A binder to this bacterial HTH merR-type domain-containing protein faces a chemically mixed site. Its helices and loops present methionine, leucine and aromatic side chains among histidines, lysines and glutamates, so an antibody must cover nonpolar surface without stranding polar groups away from water or a partner.

Target sequence: MDQKQVFTTGEVAGLLHIHQTTVIDWAKKGFVKSYRTPGGHRRIEKESLLMFLHCHKMPIPAELESRNKPAENPALLEHRRPHIIR

Starting antibody Fv: VH: QVQLVQSGAEVKKPGASVKVSCKASGYTFTRYLIHWVRQAPGQGLEWMGTILPKYGITNYAQKFQGRVSMTRDTSTSTVYMELSSLRYEDTAVYYCARELYTRGTDYSGPPGPHMGYWGQGTLVTVSS VL: QSVLTQPASVSGSPGQSITISCTGTSSDVGGFGGASWYQQHPGKAPKLMIYEDSKRPSGVSSRFSGSKSGNTASLTISGLQAEDEADYYCFSFLRIDLYVFGGGTKLTVL

Backbone model:
Amino acid sequence: MDQKQVFTTGEVAGLLHIHQTTVIDWAKKGFVKSYRTPGGHRRIEKESLLMFLHCHKMPIPAELESRNKPAENPALLEHRRPHIIR
Amino acid sequence: QVQLVQSGAEVKKPGASVKVSCKASGYTFTRYLIHWVRQAPGQGLEWMGTILPKYGITNYAQKFQGRVSMTRDTSTSTVYMELSSLRYEDTAVYYCARELYTRGTDYSGPPGPHMGYWGQGTLVTVSS
Amino acid sequence: QSVLTQPASVSGSPGQSITISCTGTSSDVGGFGGASWYQQHPGKAPKLMIYEDSKRPSGVSSRFSGSKSGNTASLTISGLQAEDEADYYCFSFLRIDLYVFGGGTKLTVL
């Protein structure tokens, strides 16, 4: 299994400080690779998101630059997902 | 001052592979997206793919998926494009091109497709 | 066969204005980030003339202008000069794995 990481549209919206509807629009238009879960939620592929953020000249949060760790330190993003015990 | 200098012309047989280099200078290599574009004799421009050197991630045109590999060496500020299983129709001039950059920080400049700096081109001829 | 359609050729006389069209198969020819335009003289690498539909890079003459309306991008060259004789390509990011050039237009200056 590839170690590709994926993010929900809500996670991407939180990382970038934008509306979730914007992220959904990107996915619907095919600017980033995504798929839907059985529950209807989208999953956005990390490498595709990184390429798109670069092309759009958006800041890339440090959490997206870590390939080997869970996203647990959102220094550039407020209160995104604090790991309580860490 | 931005320069992209490509490796020299190549002659290959069908079924072989070719690896073209593109050495960048005059800017912060890791921070700018590099495209590869080819042009067969008498034909138009064809986008092959792109690489973001900071992460080594790539995005290939569907036509070349499975035959093309784009890599980089950050220590030499060089990107590579390797095309395998060569056919006669792969005879072309292959260009590397960097996205447009103005003086400033890494993420300055407008979004979207803009190839502002081009290598001199590398002729690859596939013949028996 | 490109999804971006350009006329094969256009021509004009010195001092005239000409327009080269680029028409997509969808409702937004520029996709994400807008269309760009490239000039290519024989035997040379392409040169970026227009990006983001209508913006000029530093060093490109104001005689070159770009526009977009719906599914068509346009490159207009005013005050046509002999050196403008070249091939012209539009280029867009339409979706993941689809950066695409138009088929190209040969401009002849008569």

The structures are modelled rather than measured, and every effect on binding is a prediction drawn from them. Numbering is sequential along each chain. Binder residues are labelled heavy or light, and unlabelled residues belong to the target. Each candidate is built on and compared with the incumbent, the best design so far.

## Candidate 1

With heavy Y107R/G109R and light R95D, predicted affinity falls. Heavy Tyr107 only grazes Lys57, Met58 and Ile60, whereas its replacement makes a backbone hydrogen bond to Trp26 in a shifted pose. Heavy Arg109 finds no stable partner, light Asp95 still rests on Gly30, and heavy Thr50 loses Met51. Extra positive charge near Lys57 may be unfavorable.

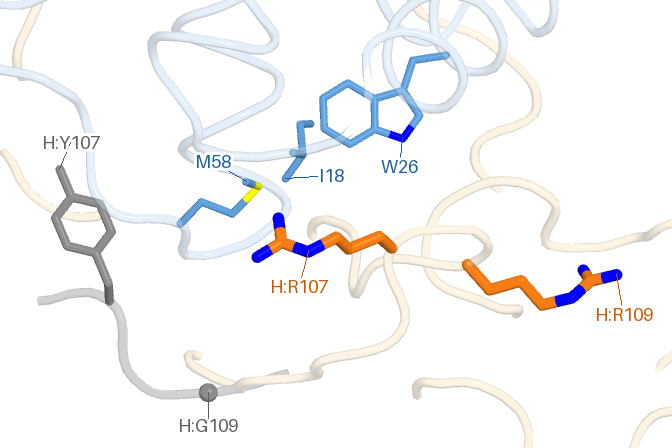
Heavy Y107R/G109R near Ile18, Trp26 and Met58, with the old binder overlaid on the new pose, old side chains gray, new ones orange and target residues blue. In every panel, a dashed line is a polar contact in that particular model; the text follows the consensus of the predictions, so the two can differ.

## Candidate 2

Heavy L33N with light F32K underperforms in silico. Light Phe32 lies against Phe31, Phe52 and His56, while lysine merely brushes Lys29. Heavy Asn33 likewise gives up the leucine's packing on His54. The pose moves and forms new backbone hydrogen bonds, which apparently cannot repay the lost nonpolar contact.

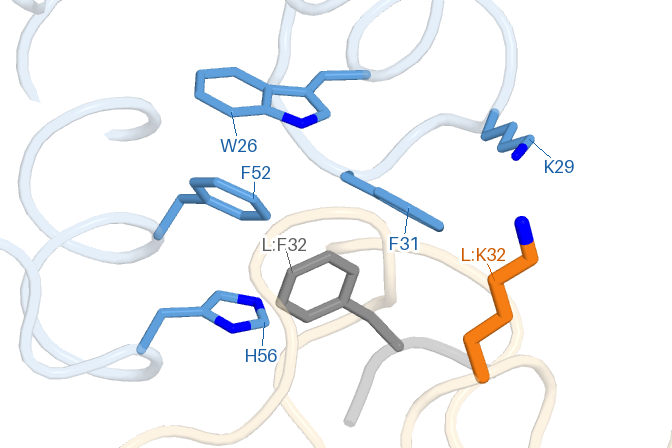
Light F32K beside Trp26, Lys29, Phe31, Phe52 and His56.

## Candidate 3

Heavy Y32R/I57L is expected to hurt. Heavy Ile57 covers Glu47, Leu50 and Met51, but leucine, branched one carbon farther out, misses Met51. Shape may therefore matter here, although heavy position 32, which has no lasting target contact in either form, could act indirectly.

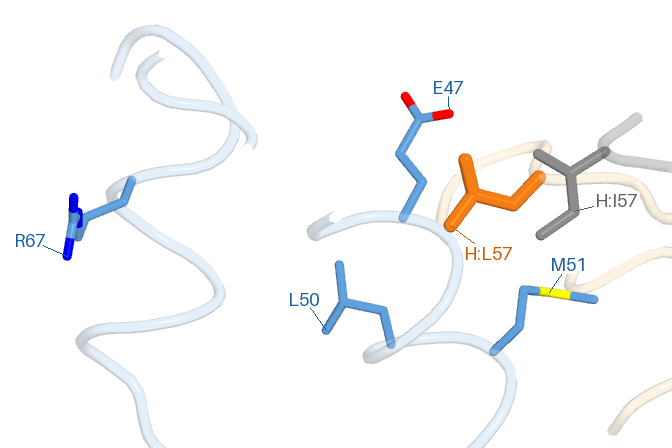
Heavy I57L beside Glu47, Leu50, Met51 and Arg67.

## Candidate 4

Heavy L33Y/I57W with light I96Y makes the modelled interaction much weaker. The original heavy residues fit against the helix bearing Met51 and His54, and light Ile96 contacts Gly30 and Lys33. Three aromatic replacements may be too bulky, but no reliable pose emerges to show this.

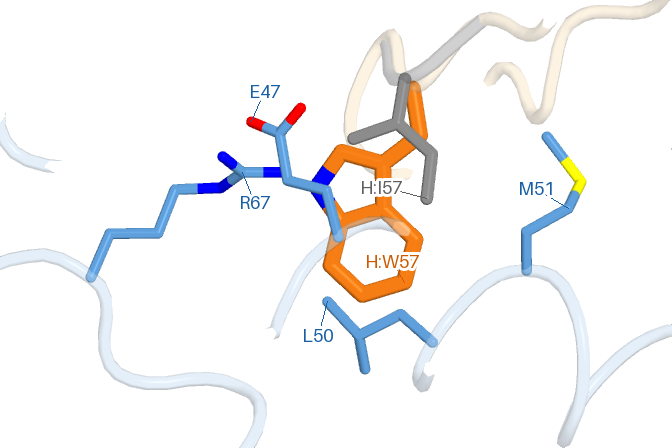
Heavy I57W overlaid on the incumbent's pose, near Glu47, Leu50, Met51 and Arg67.

## Candidate 5

Predicted affinity drops with heavy L33M and light R95V. Methionine extends the leucine's His54 contact to Met51 and Cys55, and valine keeps the arginine's contact with Gly30. These contacts do not explain the decline.

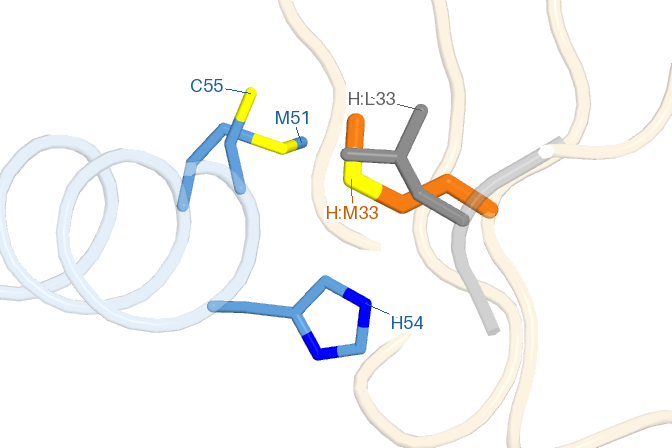
Heavy L33M beside Met51, His54 and Cys55.

## Candidate 6

Heavy Y55L/S108N weakens the modelled interaction. Heavy Tyr55 both leans on Glu65 and hydrogen-bonds to it, whereas leucine has no hydroxyl and hardly reaches it. Heavy position 108 loses a marginal contact with Lys57, and the pose shifts. The missing hydrogen bond is a plausible cause.

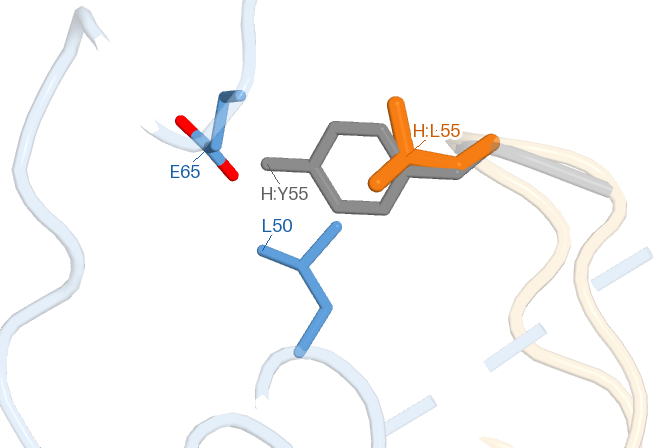
Heavy Y55L near Leu50 and Glu65, overlaid in the new pose.

## Candidate 7

Heavy T50W/L52T underperforms severely in silico. Both original residues touch Met51, and heavy Leu52 also meets His54. No dependable pose is found, so crowding by tryptophan and reduced coverage by threonine remain conjectures.

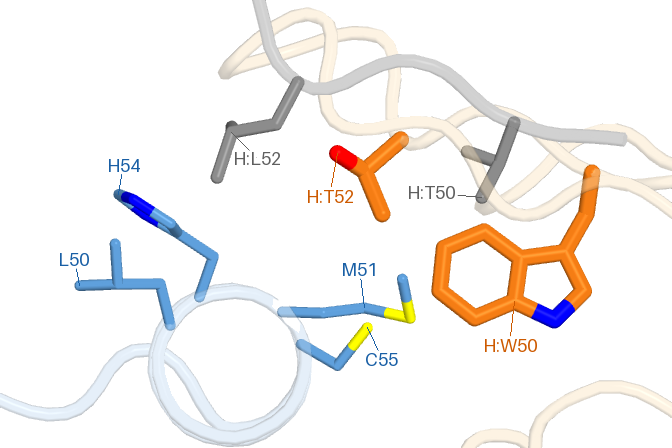
Heavy T50W/L52T with Leu50, Met51, His54 and Cys55.

## Candidate 8

With heavy T105G/P113V, predicted affinity rises, and this candidate becomes the incumbent. Neither original residue engages the target steadily, and afterward only the glycine skims His56. In the shifted pose, however, heavy Gly109 gains a backbone hydrogen bond to His56, heavy Pro110 meets Phe31 and heavy Pro111 meets Cys55, while light Phe32 leaves Phe52 and His56. Greater backbone freedom may let CDR-H3 settle against the target.

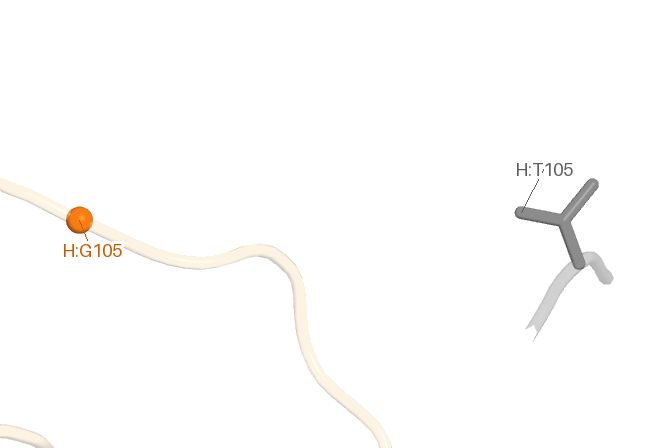
Heavy T105G overlaid in the new pose, with no target residue near enough to draw.

## Candidate 9

Heavy R31S with light G31N is expected to help, and both mutations are carried forward. Where glycine had no stable contact, light Asn31 lies against Lys29 and hydrogen-bonds to its backbone. Heavy position 31 stays at the fringe of His54. The new amide is the likelier contributor, though the pose also moves and neither mutation is tested alone.

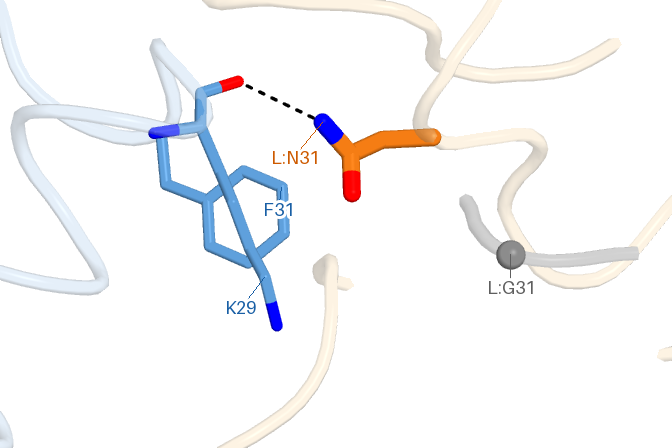
Light G31N near Lys29 and Phe31, overlaid in the new pose.

## Candidate 10

Heavy L33F/Y55W/G104T lowers predicted affinity sharply. Tryptophan adds packing on Ile60 but forfeits the tyrosine's hydrogen bond to Glu65. Phenylalanine adds Cys55 to the leucine's contacts, yet heavy Thr50 and heavy Leu52 both lose Met51, suggesting that larger rings displace their neighbors. Heavy position 104 remains peripheral.

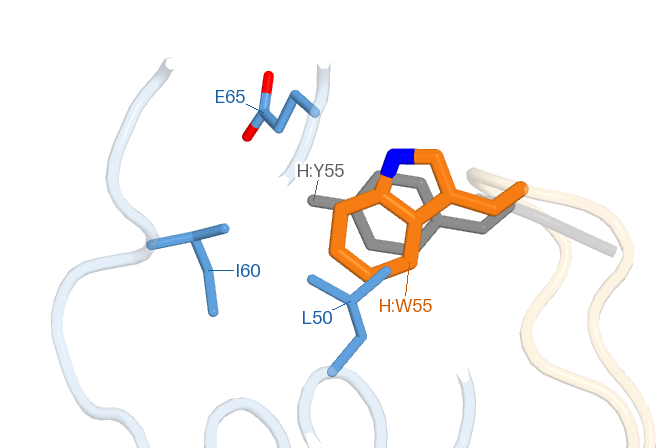
Heavy Y55W beside Leu50, Ile60 and Glu65.

## Candidate 11

The modelled interaction gets far weaker with heavy L33Y/S108V. Heavy Leu33 sits on Met51 and His54, while heavy Ser108 only skirts Asp25, Trp26 and Phe31. As in the earlier candidate with heavy Tyr33, no trustworthy pose results, which hints that this position lacks room for tyrosine.

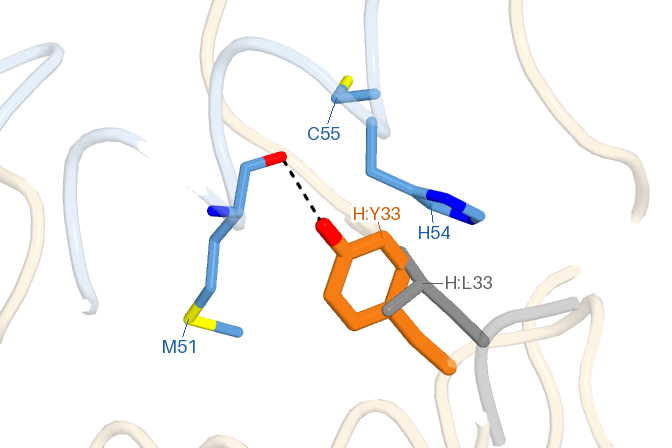
Heavy L33Y with Met51, His54 and Cys55.

## Candidate 12

Heavy L52I with light A35V/Y99L outperforms the incumbent in silico and replaces it. Isoleucine keeps the leucine's contacts with Met51 and His54, and neither light position has a steady target contact before or after. As the pose shifts, heavy Glu99 regains a salt bridge to Lys57, heavy Leu33 moves from Met51 to Cys55, and heavy Asn59 meets Met51 as heavy Ile57 leaves it. Repacking within the antibody may be responsible, but no single mutation can be credited.

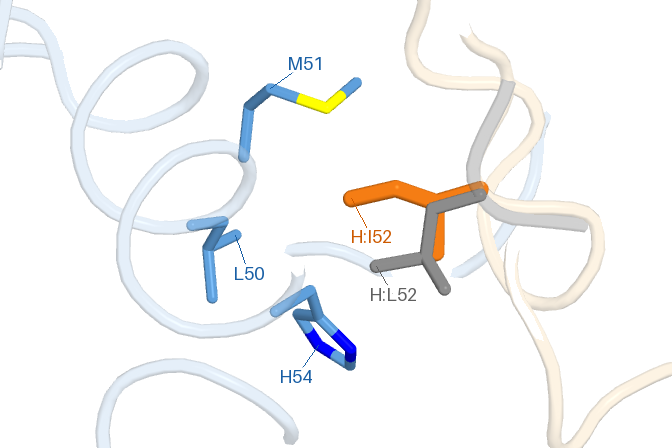
Heavy L52I near Leu50, Met51 and His54, overlaid in the new pose.

## Candidate 13

Heavy L33V/P111G with light G34A leaves predicted affinity about level, so the incumbent stays. Valine keeps His54 but loses Cys55, and glycine retains the proline's backbone hydrogen bond to His56 without its packing on Lys57. Light position 34 remains unengaged. New contacts by heavy Tyr55 may offset those that light Phe32 loses.

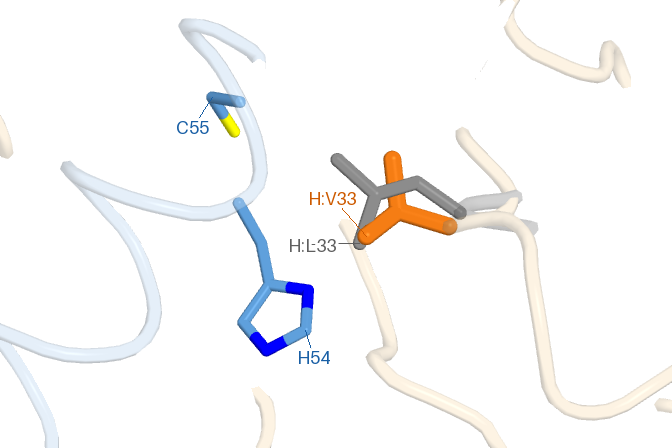
Heavy L33V beside His54 and Cys55.

## Candidate 14

Heavy P111G with light G33L is expected to hurt greatly. The leucine packs against His56, which light Gly33 only grazed, and heavy position 111 loses its hydrogen bond to that residue. The pose shifts, separating heavy Tyr101 and heavy Gly105 from their Lys57 contacts. Since heavy Gly111 is tolerated in the preceding combination, the leucine may be competing with CDR-H3 for space.

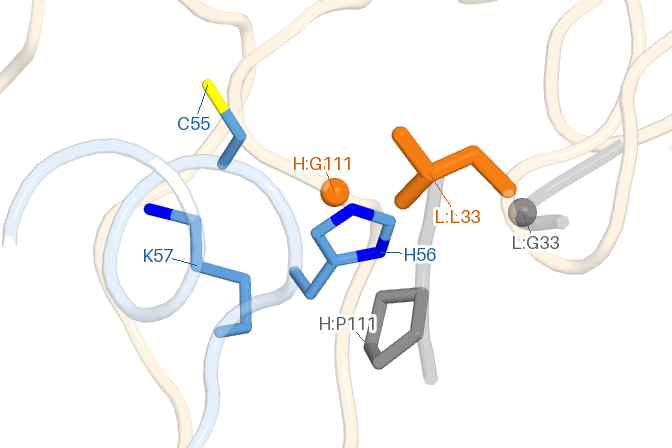
Heavy P111G and light G33L near Cys55, His56 and Lys57.

## Candidate 15

With heavy T102S/D106S, predicted affinity falls steeply. Both original residues contact the target only lightly. Heavy Ser102 gains a backbone hydrogen bond to Lys57, but heavy Ser106 disengages, and the altered pose breaks the bond between heavy Gly105 and Lys57 and the salt bridge between heavy Lys54 and Glu65. Threonine's branching may help hold the loop's shape.

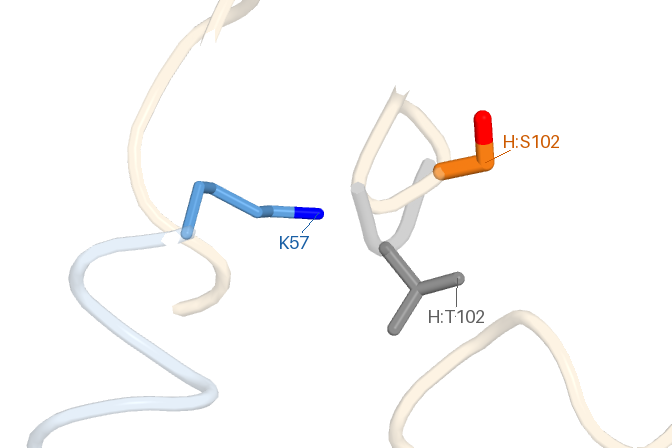
Heavy T102S beside Lys57.

## Candidate 16

Heavy E99L/G104P underperforms by a wide margin in silico. Leucine touches Lys57 but cannot replace the glutamate's salt bridge, probably leaving an enclosed charge uncompensated. Proline, like the glycine before it, scarcely meets Lys57, though it may also strain the loop.

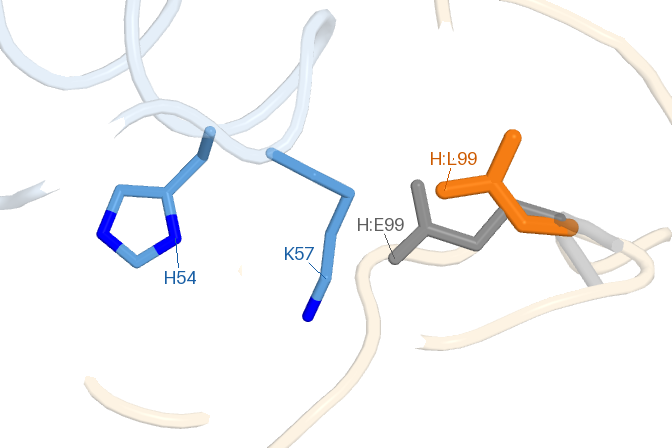
Heavy E99L beside His54 and Lys57.

## Candidate 17

The modelled interaction weakens with heavy R103P/V113P. Heavy Val113 by now packs against Cys55, whereas the restored proline only brushes Cys55 and His56. Heavy position 103 stays marginal to Lys57. Lost packing and a stiffer backbone could both contribute.

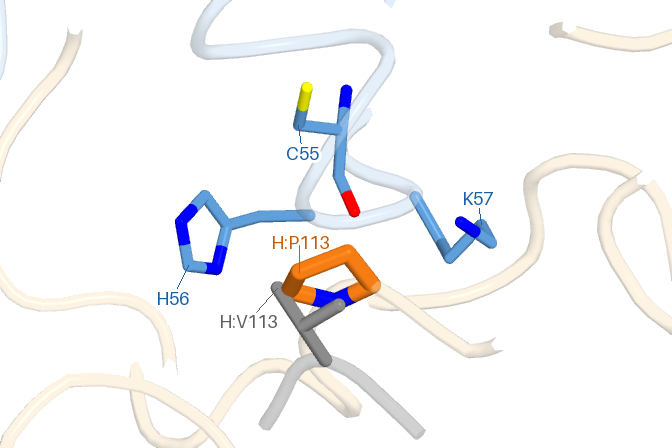
Heavy V113P beside Cys55, His56 and Lys57.

## Candidate 18

Heavy L33V/D106S performs much like the incumbent in silico and is not retained. Valine again keeps His54 and loses Cys55, while serine, like aspartate, barely reaches Met58 and Pro59. This tolerance suggests that the earlier heavy T102S/D106S penalty arises from T102S or from the pairing.

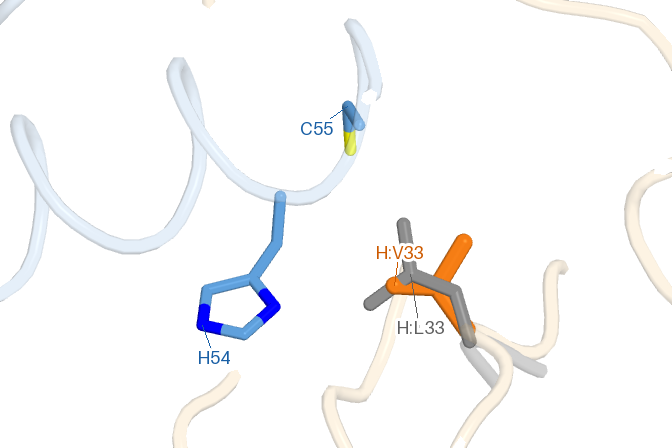
Heavy L33V with His54 and Cys55.

## The resulting design

Candidate 12 is the best overall, with predicted affinity far above that of the starting Fv and a confidently modelled interface. It carries heavy R31S/L52I/T105G/P113V and light G31N/A35V/Y99L.

Final sequence: VH: QVQLVQSGAEVKKPGASVKVSCKASGYTFTSYLIHWVRQAPGQGLEWMGTIIPKYGITNYAQKFQGRVSMTRDTSTSTVYMELSSLRYEDTAVYYCARELYTRGGDYSGPPGVHMGYWGQGTLVTVSS VL: QSVLTQPASVSGSPGQSITISCTGTSSDVGNFGGVSWYQQHPGKAPKLMIYEDSKRPSGVSSRFSGSKSGNTASLTISGLQAEDEADYYCFSFLRIDLLVFGGGTKLTVL

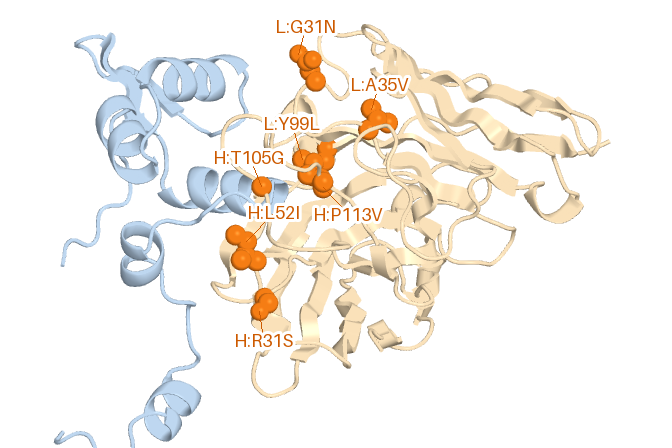
The final complex, with the target pale blue, the binder pale orange and side chains that differ from the start as orange spheres.

The predictions favor compact side chains against the helix from Glu47 to Cys55: leucine or valine at heavy 33, threonine at heavy 50 and isoleucine at heavy 52 and 57. They favor aromatic rings at light 32 and 93, facing Phe31, Phe52 and His56, with light Ile96 packing nearby and pairing with the Gly30 backbone. The target's charges are best met by specific partners, with heavy Glu99 for Lys57, and heavy Lys54 and heavy Tyr55 for Glu65.

In CDR-H3, the preferred arrangement retains heavy Thr102 and heavy Val113, offers backbone hydrogen bonds to His56 and Lys57 through heavy 105, 111 and 112, and seats heavy Tyr107 among Leu16, Ile18, Trp26, Leu53, Met58 and Pro59. Although every mutation is tested in combination, the predictions argue against aromatic bulk at heavy 33, 50 and 57, added prolines in CDR-H3, a charge in place of light Phe32, and removal of the polar partners of Lys57 and Glu65.